# Designing a minibinder for a DUF3168 domain-containing protein

The target was a DUF3168 domain-containing protein from Alphaproteobacteria.

Target sequence: MTPELSLQKAIRDRLVGSAEITSHVPAANILDRNERPNPTPSIILGECHSVDEGDSIARRLTRIYCDIHVWKREPSTVGVKIIAGHARIALHQRLVLDAGFHCADSRLASVRIMRDPDGETSHAILTLSALVEDLI

Starting binder sequence: GRLSPQQMLLLRAIEDWWRWVQRRGERPADDDVFTMDVEIEDADGNESSERLTFTAAQAREIAAYFDRLRAQ

A model of the two together, with the target as the first chain:
Amino acid sequence: MTPELSLQKAIRDRLVGSAEITSHVPAANILDRNERPNPTPSIILGECHSVDEGDSIARRLTRIYCDIHVWKREPSTVGVKIIAGHARIALHQRLVLDAGFHCADSRLASVRIMRDPDGETSHAILTLSALVEDLI
Amino acid sequence: GRLSPQQMLLLRAIEDWWRWVQRRGERPADDDVFTMDVEIEDADGNESSERLTFTAAQAREIAAYFDRLRAQ
């Protein structure tokens, strides 16, 4: 288990466990892989990327960025904004990772809201920044 | 020169769109032009909105740029 995979799993578990989110996005549509065709509405967990924070002599600390994609076919951005708002709330509390890892800090580094050029689909991207300590 | 953090977020939005188009199996012509409105909230809660206009060729080049960055 890598810290990136543990973080992605924790994010998914938190989103699926939110009744506010699942009332808008079926739990079956909260995925760590894109399917073809993409279900709508859906939340797709993007890749997680690590940046080494250095420098506790005794501790391995890694800053990890994860993109969370929200998709919804709708006439405006209202639906993805509602879903993104619930995701912000669900992810506000510190994430609980697998044994051997500790999430020391997490926050949204950015939220982007857009309409696809097709005029039918909304897309939100939440970028989560988490500082993860390797306890082993 | 160097890109500002906001410019990077806007380029990432184009890359995300391009990757999504590719996953859907769409093959736009190089000269096809697209417009995207992007609303951004940063970590400090600052909000901005930009209208982007780009060609499919530009989107492909932007995605290639990020591929090179990730390979470094």

All structures and binding effects described here were inferred by computation, and none was measured.

## The binder's first helix

Following W20Q, in the binder's first helix, the complex showed improved predicted binding. W20 had rested against target N38 and W71. Glutamine kept the W71 contact and hydrogen-bonded to N38, suggesting that an amide suited this partly polar patch. Binder I40 also gained contact with target R112, and this mutant became the current lead.

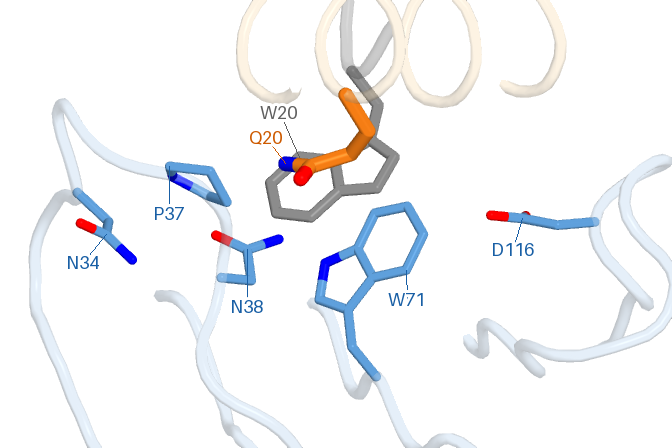
W20Q near target N34, N38 and W71, with the old side chain gray, the new one orange and target residues blue. In every panel, a dashed line is a polar contact in that particular model; some don't hold up in repeat predictions, and the text doesn't count them.

The L9Q mutant's predicted affinity probably sank below that of the current lead. Near the start of the helix, both residues leaned on target R112 and made a backbone hydrogen bond with it. Glutamine even added a hydrogen bond to target S110, so the contacts did not explain the loss.

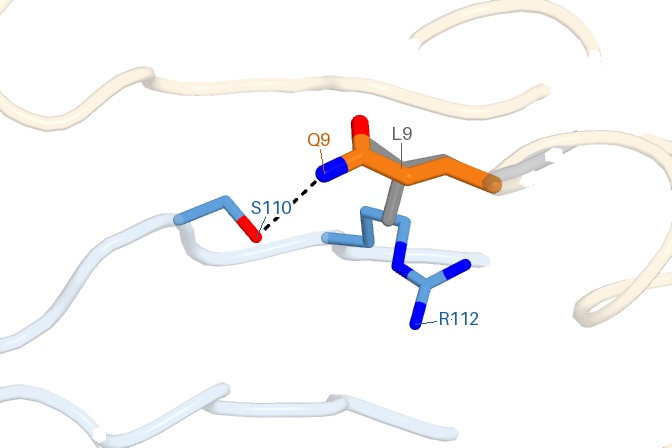
L9Q beside target S110 and R112.

The R12Y mutant's modelled engagement with the target likely faded. Binder R12 had only grazed target R112, whereas tyrosine lay against target H69. Farther along the helix, Q20 lost its hydrogen bond to target N38 and R23 left target R36, which may have outweighed the new contact.

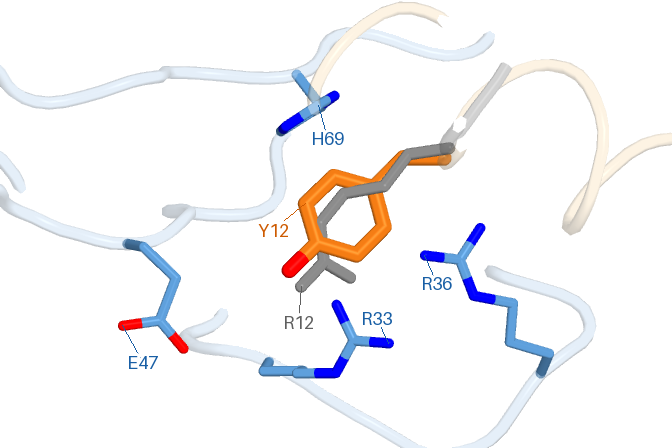
R12Y near target R36, E47 and H69, with the old binder laid onto the new pose.

Once A13D was introduced, the design became a tighter binder in the prediction. Alanine had scarcely reached target R112 and M114. Aspartate touched both and formed a salt bridge with R112, a pairing of opposite charges that plausibly drove the gain. Binder R70 also paired with target E47. The swap was kept.

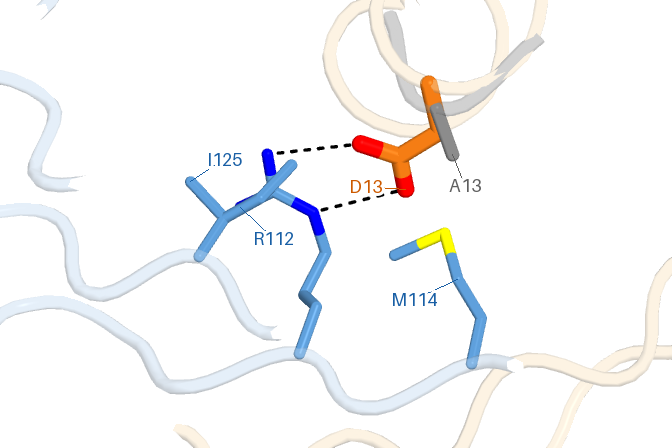
A13D among target R112, M114 and I125.

The modelled complex with the binder bearing D13Q was likely far looser than with the current lead. Glutamine sat against target M114 and I125 but, being neutral, could not keep the R112 salt bridge. New hydrogen bonds from binder R12 and D16 to target H49 and H69, respectively, apparently did not compensate.

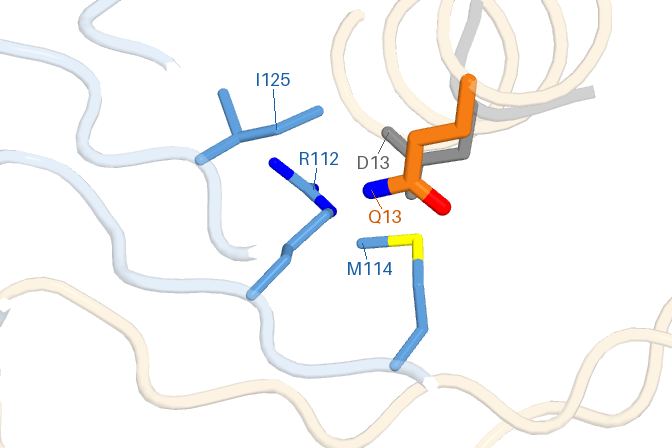
D13Q among target R112, M114 and I125.

The predicted affinity of the L9Q/D16W/M36W mutant, set against the current lead, came out ahead. In the helix, D16 had touched target H123, while the broad tryptophan ring spread across target N34, I44, G46 and H69 and hydrogen-bonded to H69. Binder Q9 stayed on target R112 and bonded to target D67, which lost its salt bridge with binder R12. Binder Q20 gained a hydrogen bond to target N34. On the binder's first strand, W36 covered target M114 and P117 as methionine had.

All three swaps were carried forward, though none could be credited individually. L9Q had been unfavorable alone, so it may have behaved differently here or simply been outweighed.

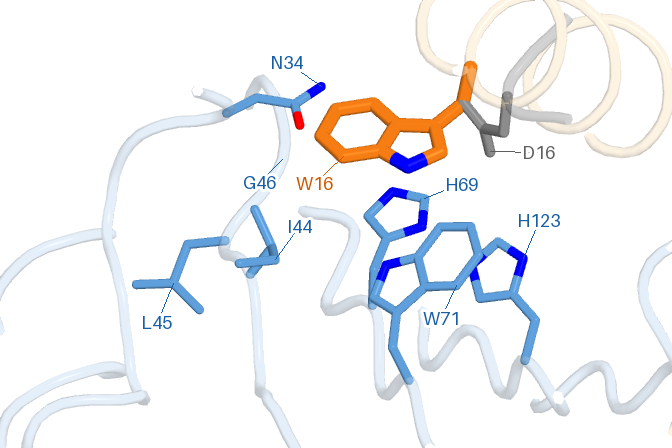
D16W near target N34, I44, G46, H69 and H123.

Following W16T, the complex showed impaired binding in the model. The small threonine still touched target H69 but lost the hydrogen bond to it, along with the contacts to target N34, I44 and G46. Binder Q20 also let go of N34. Tryptophan's reach therefore seemed to matter.

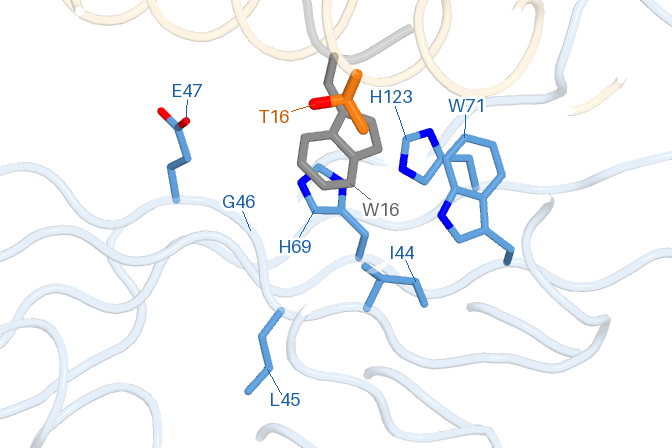
W16T near target I44, G46, H69 and W71.

The W16R mutant's computed affinity probably fell far below the current lead's. Arginine touched target H69 and formed a salt bridge with target D67, but it gave up tryptophan's wider coverage and brought positive charge close to target R112. Binder Q9 and Q20 lost hydrogen bonds too. Repulsion and lost packing may have cost more than the salt bridge supplied.

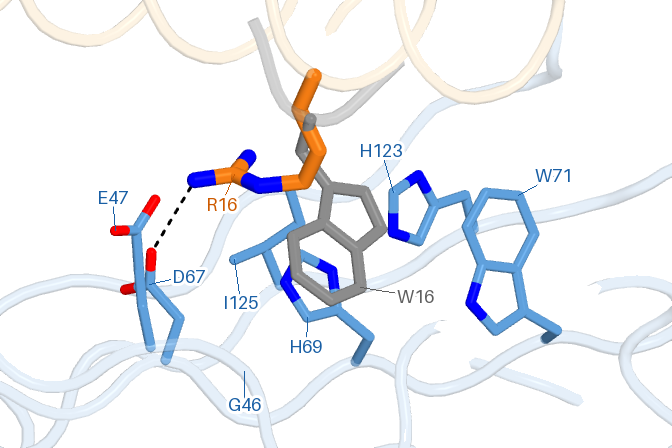
W16R near target D67, H69 and W71.

## The binder's first strand

The V38A mutant's predicted engagement with the target likely faded sharply. From the binder's first strand, valine had contacted both target R112 and M114, while alanine reached only M114. Binder W16 also lost contact with target N34. Arginine's stem offers a nonpolar surface, and valine's branches may have been needed to cover it.

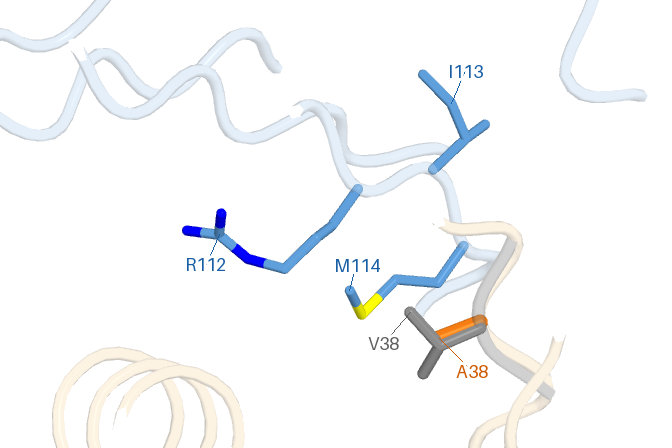
V38A beside target R112, I113 and M114.

Once V38Q/E39F/I40G was introduced, the design was predicted to be a much weaker binder. Q38 hydrogen-bonded to target R112 but left M114, and G40 lost isoleucine's contact with R112. E39 had made a salt bridge with target K81 and a backbone-to-backbone hydrogen bond with target I113. Phenylalanine lost the bridge, lay against target V111 and I113, and moved its backbone bond to V111. The binder's pose shifted, suggesting disturbed strand pairing, though no single swap could be blamed.

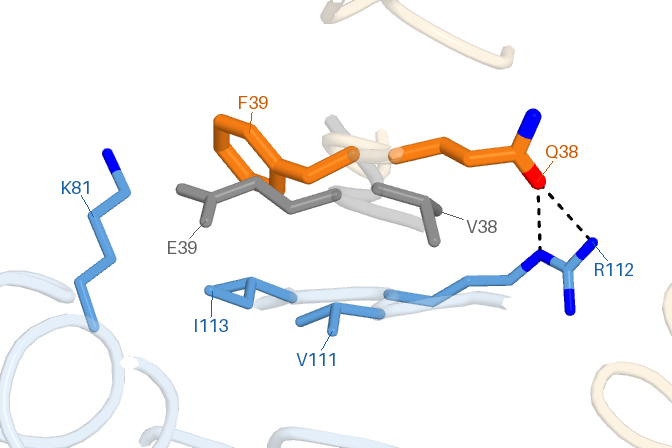
E39F and V38Q near target K81, V111, R112 and I113, with the old binder laid onto the new pose.

## Contacts along the helices and strand

The computed complex with the binder bearing Q20F/R23H/W36M was likely much looser than with the current lead. In the helix, F20 traded glutamine's hydrogen bonds to target N34 and N38 for contact with target D116, P117 and D118. H23 touched target R36 and P37 but lacked arginine's bond to the N34 backbone. On the strand, M36 kept target M114 and lost P117. The missing hydrogen bonds were a plausible cause, but the swaps were not separated.

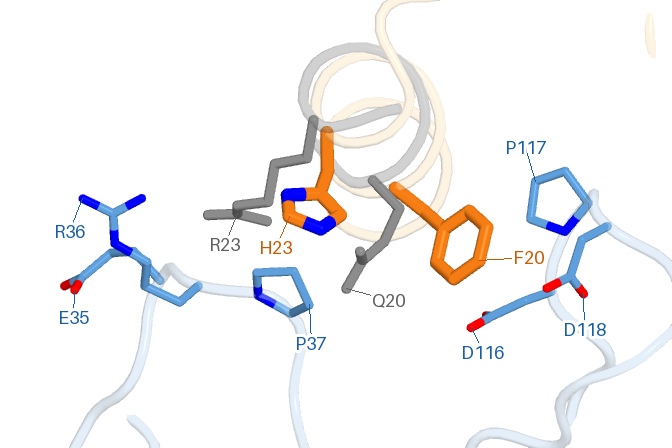
R23H and Q20F near target R36, P37, D116, P117 and D118, with the old binder laid onto the new pose.

Set against the current lead, the D13N mutant's expected affinity came out far behind. Asparagine kept the helix's contact with target I125 but lost the R112 salt bridge, and binder W16 and Q20 lost hydrogen bonds as well. Because asparagine has nearly aspartate's shape without its charge, this comparison pointed strongly to the charge.

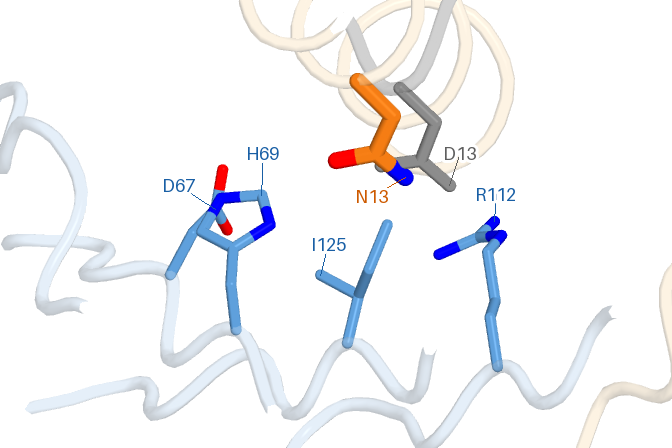
D13N among target D67, H69, R112 and I125.

Following R70K, in the binder's second helix, the complex showed essentially unchanged predicted binding. Lysine preserved arginine's salt bridge with target E47, suggesting that either positive side chain could serve. The current lead kept R70.

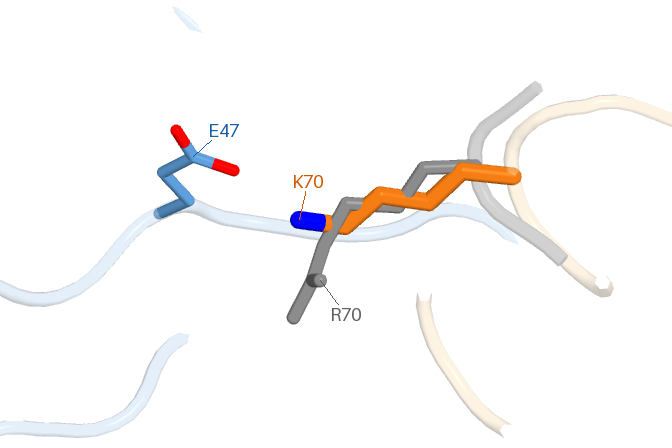
R70K beside target E47.

The E41N mutant's modelled affinity probably rose above the current lead's. This strand position kept its backbone hydrogen bond with target V111 but lost its salt bridge with target R88. Binder Q9 also lost its bond to target D67, and W16 drew away from target N34 and I44. These losses left the improvement unexplained. The mutant became the current lead.

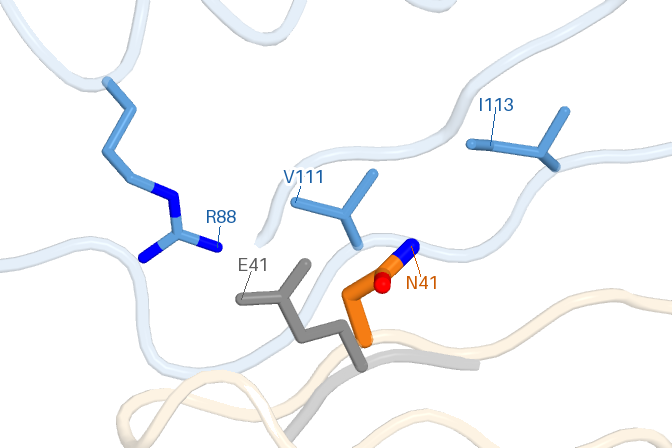
E41N near target R88, V111 and I113.

The I40W mutant's computed engagement with the target likely weakened greatly. Isoleucine had rested on target R112, whereas tryptophan met target S110 and the binder moved. Its helix gained contacts with target P117, but Q9 left target R112 and W16 left target W71. The ring may have been too bulky for this strand position.

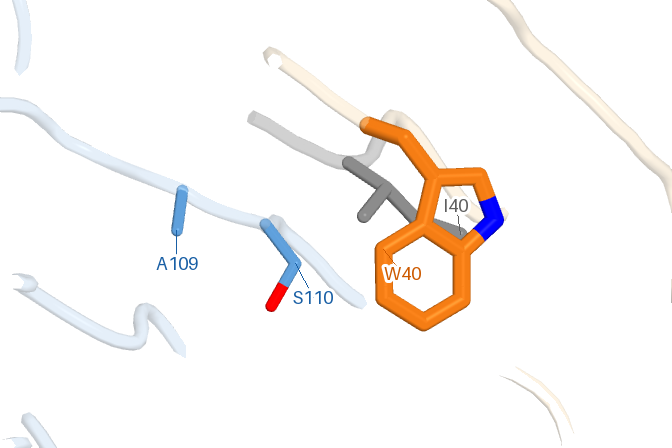
I40W near target A109 and S110, with the old binder laid onto the new pose.

Once W16L was introduced, the design became a far weaker binder in the model. In the current lead, W16 lay against target H69, W71 and H123. The mutant could not be placed reliably, so its contacts were unknown. The result suggested that hydrophobicity alone could not replace a large, flat ring.

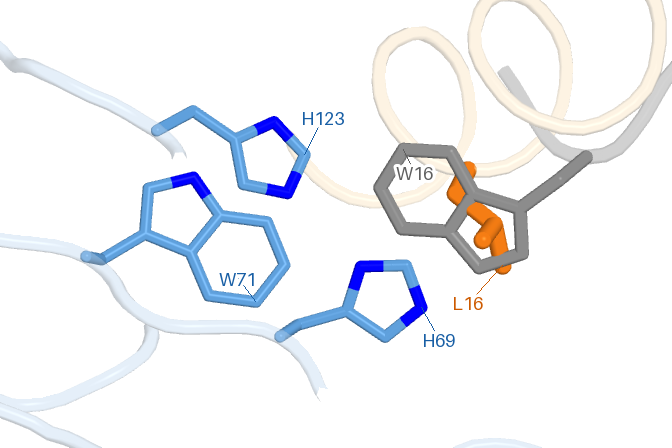
W16L with target H69, W71 and H123.

The predicted complex with the binder bearing N41Y was likely looser than with the current lead. Tyrosine kept the strand's backbone bond with target V111 and added packing against target V111 and I113, while binder Q9 and W16 regained hydrogen bonds. The contacts did not explain the decline, a reminder that adding them need not improve a design.

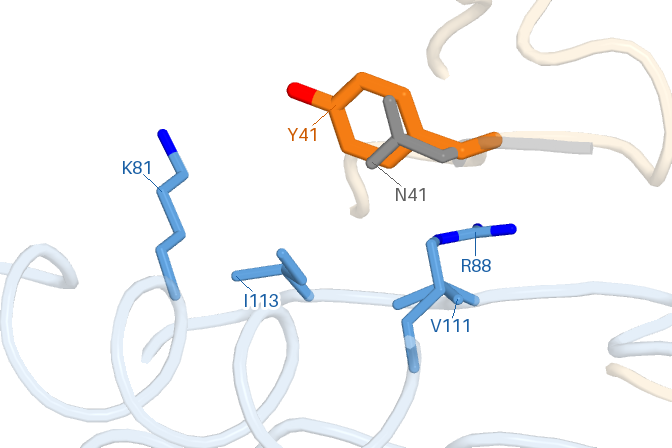
N41Y near target R88, V111 and I113.

The R24Y mutant's predicted affinity came out about even with the current lead's. Late in the first helix, R24 had only brushed target R36. Tyrosine settled against it and hydrogen-bonded to the target's N34 backbone, while binder E26 formed a salt bridge with R36. These contacts brought no clear benefit, and R24 stayed.

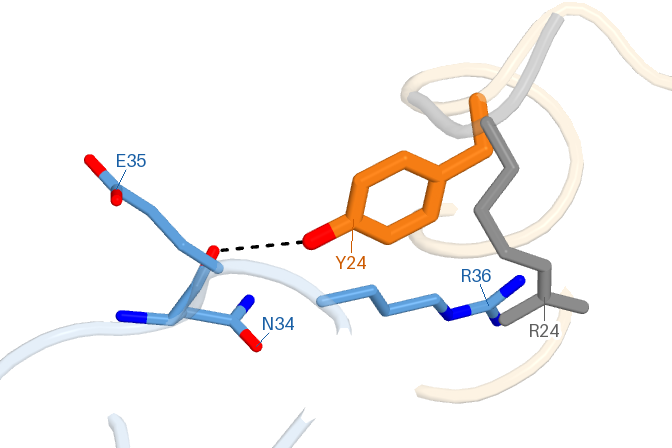
R24Y beside target N34, E35 and R36.

## The whole interface

The best design carried L9Q/A13D/D16W/W20Q/M36W/E41N and was predicted to bind far better than the starting binder, with a confidently modelled interface.

Final binder sequence: GRLSPQQMQLLRDIEWWWRQVQRRGERPADDDVFTWDVEINDADGNESSERLTFTAAQAREIAAYFDRLRAQ

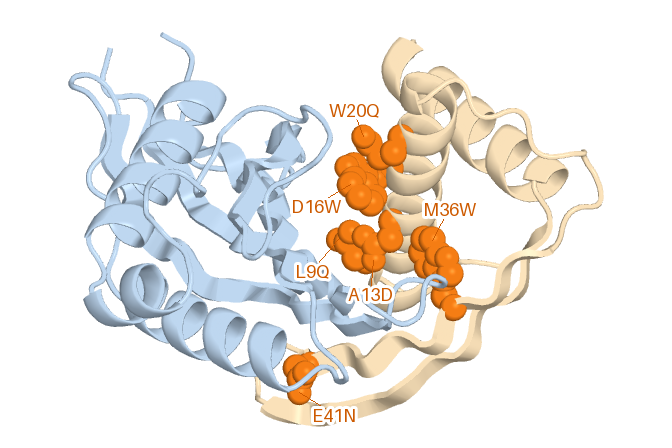
The final complex, with the target pale blue, the binder pale orange and side chains that differ from the start shown as orange spheres.

The predictions favored a binder that surrounded target R112 with both charge and packing. Binder position 13 did best with negatively charged aspartate, while V38 and I40 supplied medium-sized, branched hydrophobic side chains. Position 16 favored tryptophan against the rings of target H69, W71 and H123. Farther along the helix, polar Q20 and R23 hydrogen-bonded to target N34.

On the strand, the favored design paired the backbones of binder E39, N41 and A43 with target I113, V111 and A109. E39 also bridged to target K81, and position 41 preferred asparagine to glutamate or tyrosine. Binder Q9 touched target R112 and W36 covered target M114, although neither was shown to help by itself. Positions 24 and 70 tolerated the swaps tried.

The predictions argued against neutralizing binder D13, replacing W16, shrinking V38, enlarging I40 or placing tyrosine at position 12 or 41. They also disfavored the strand swaps that shifted the binder's pose, even when these created new contacts.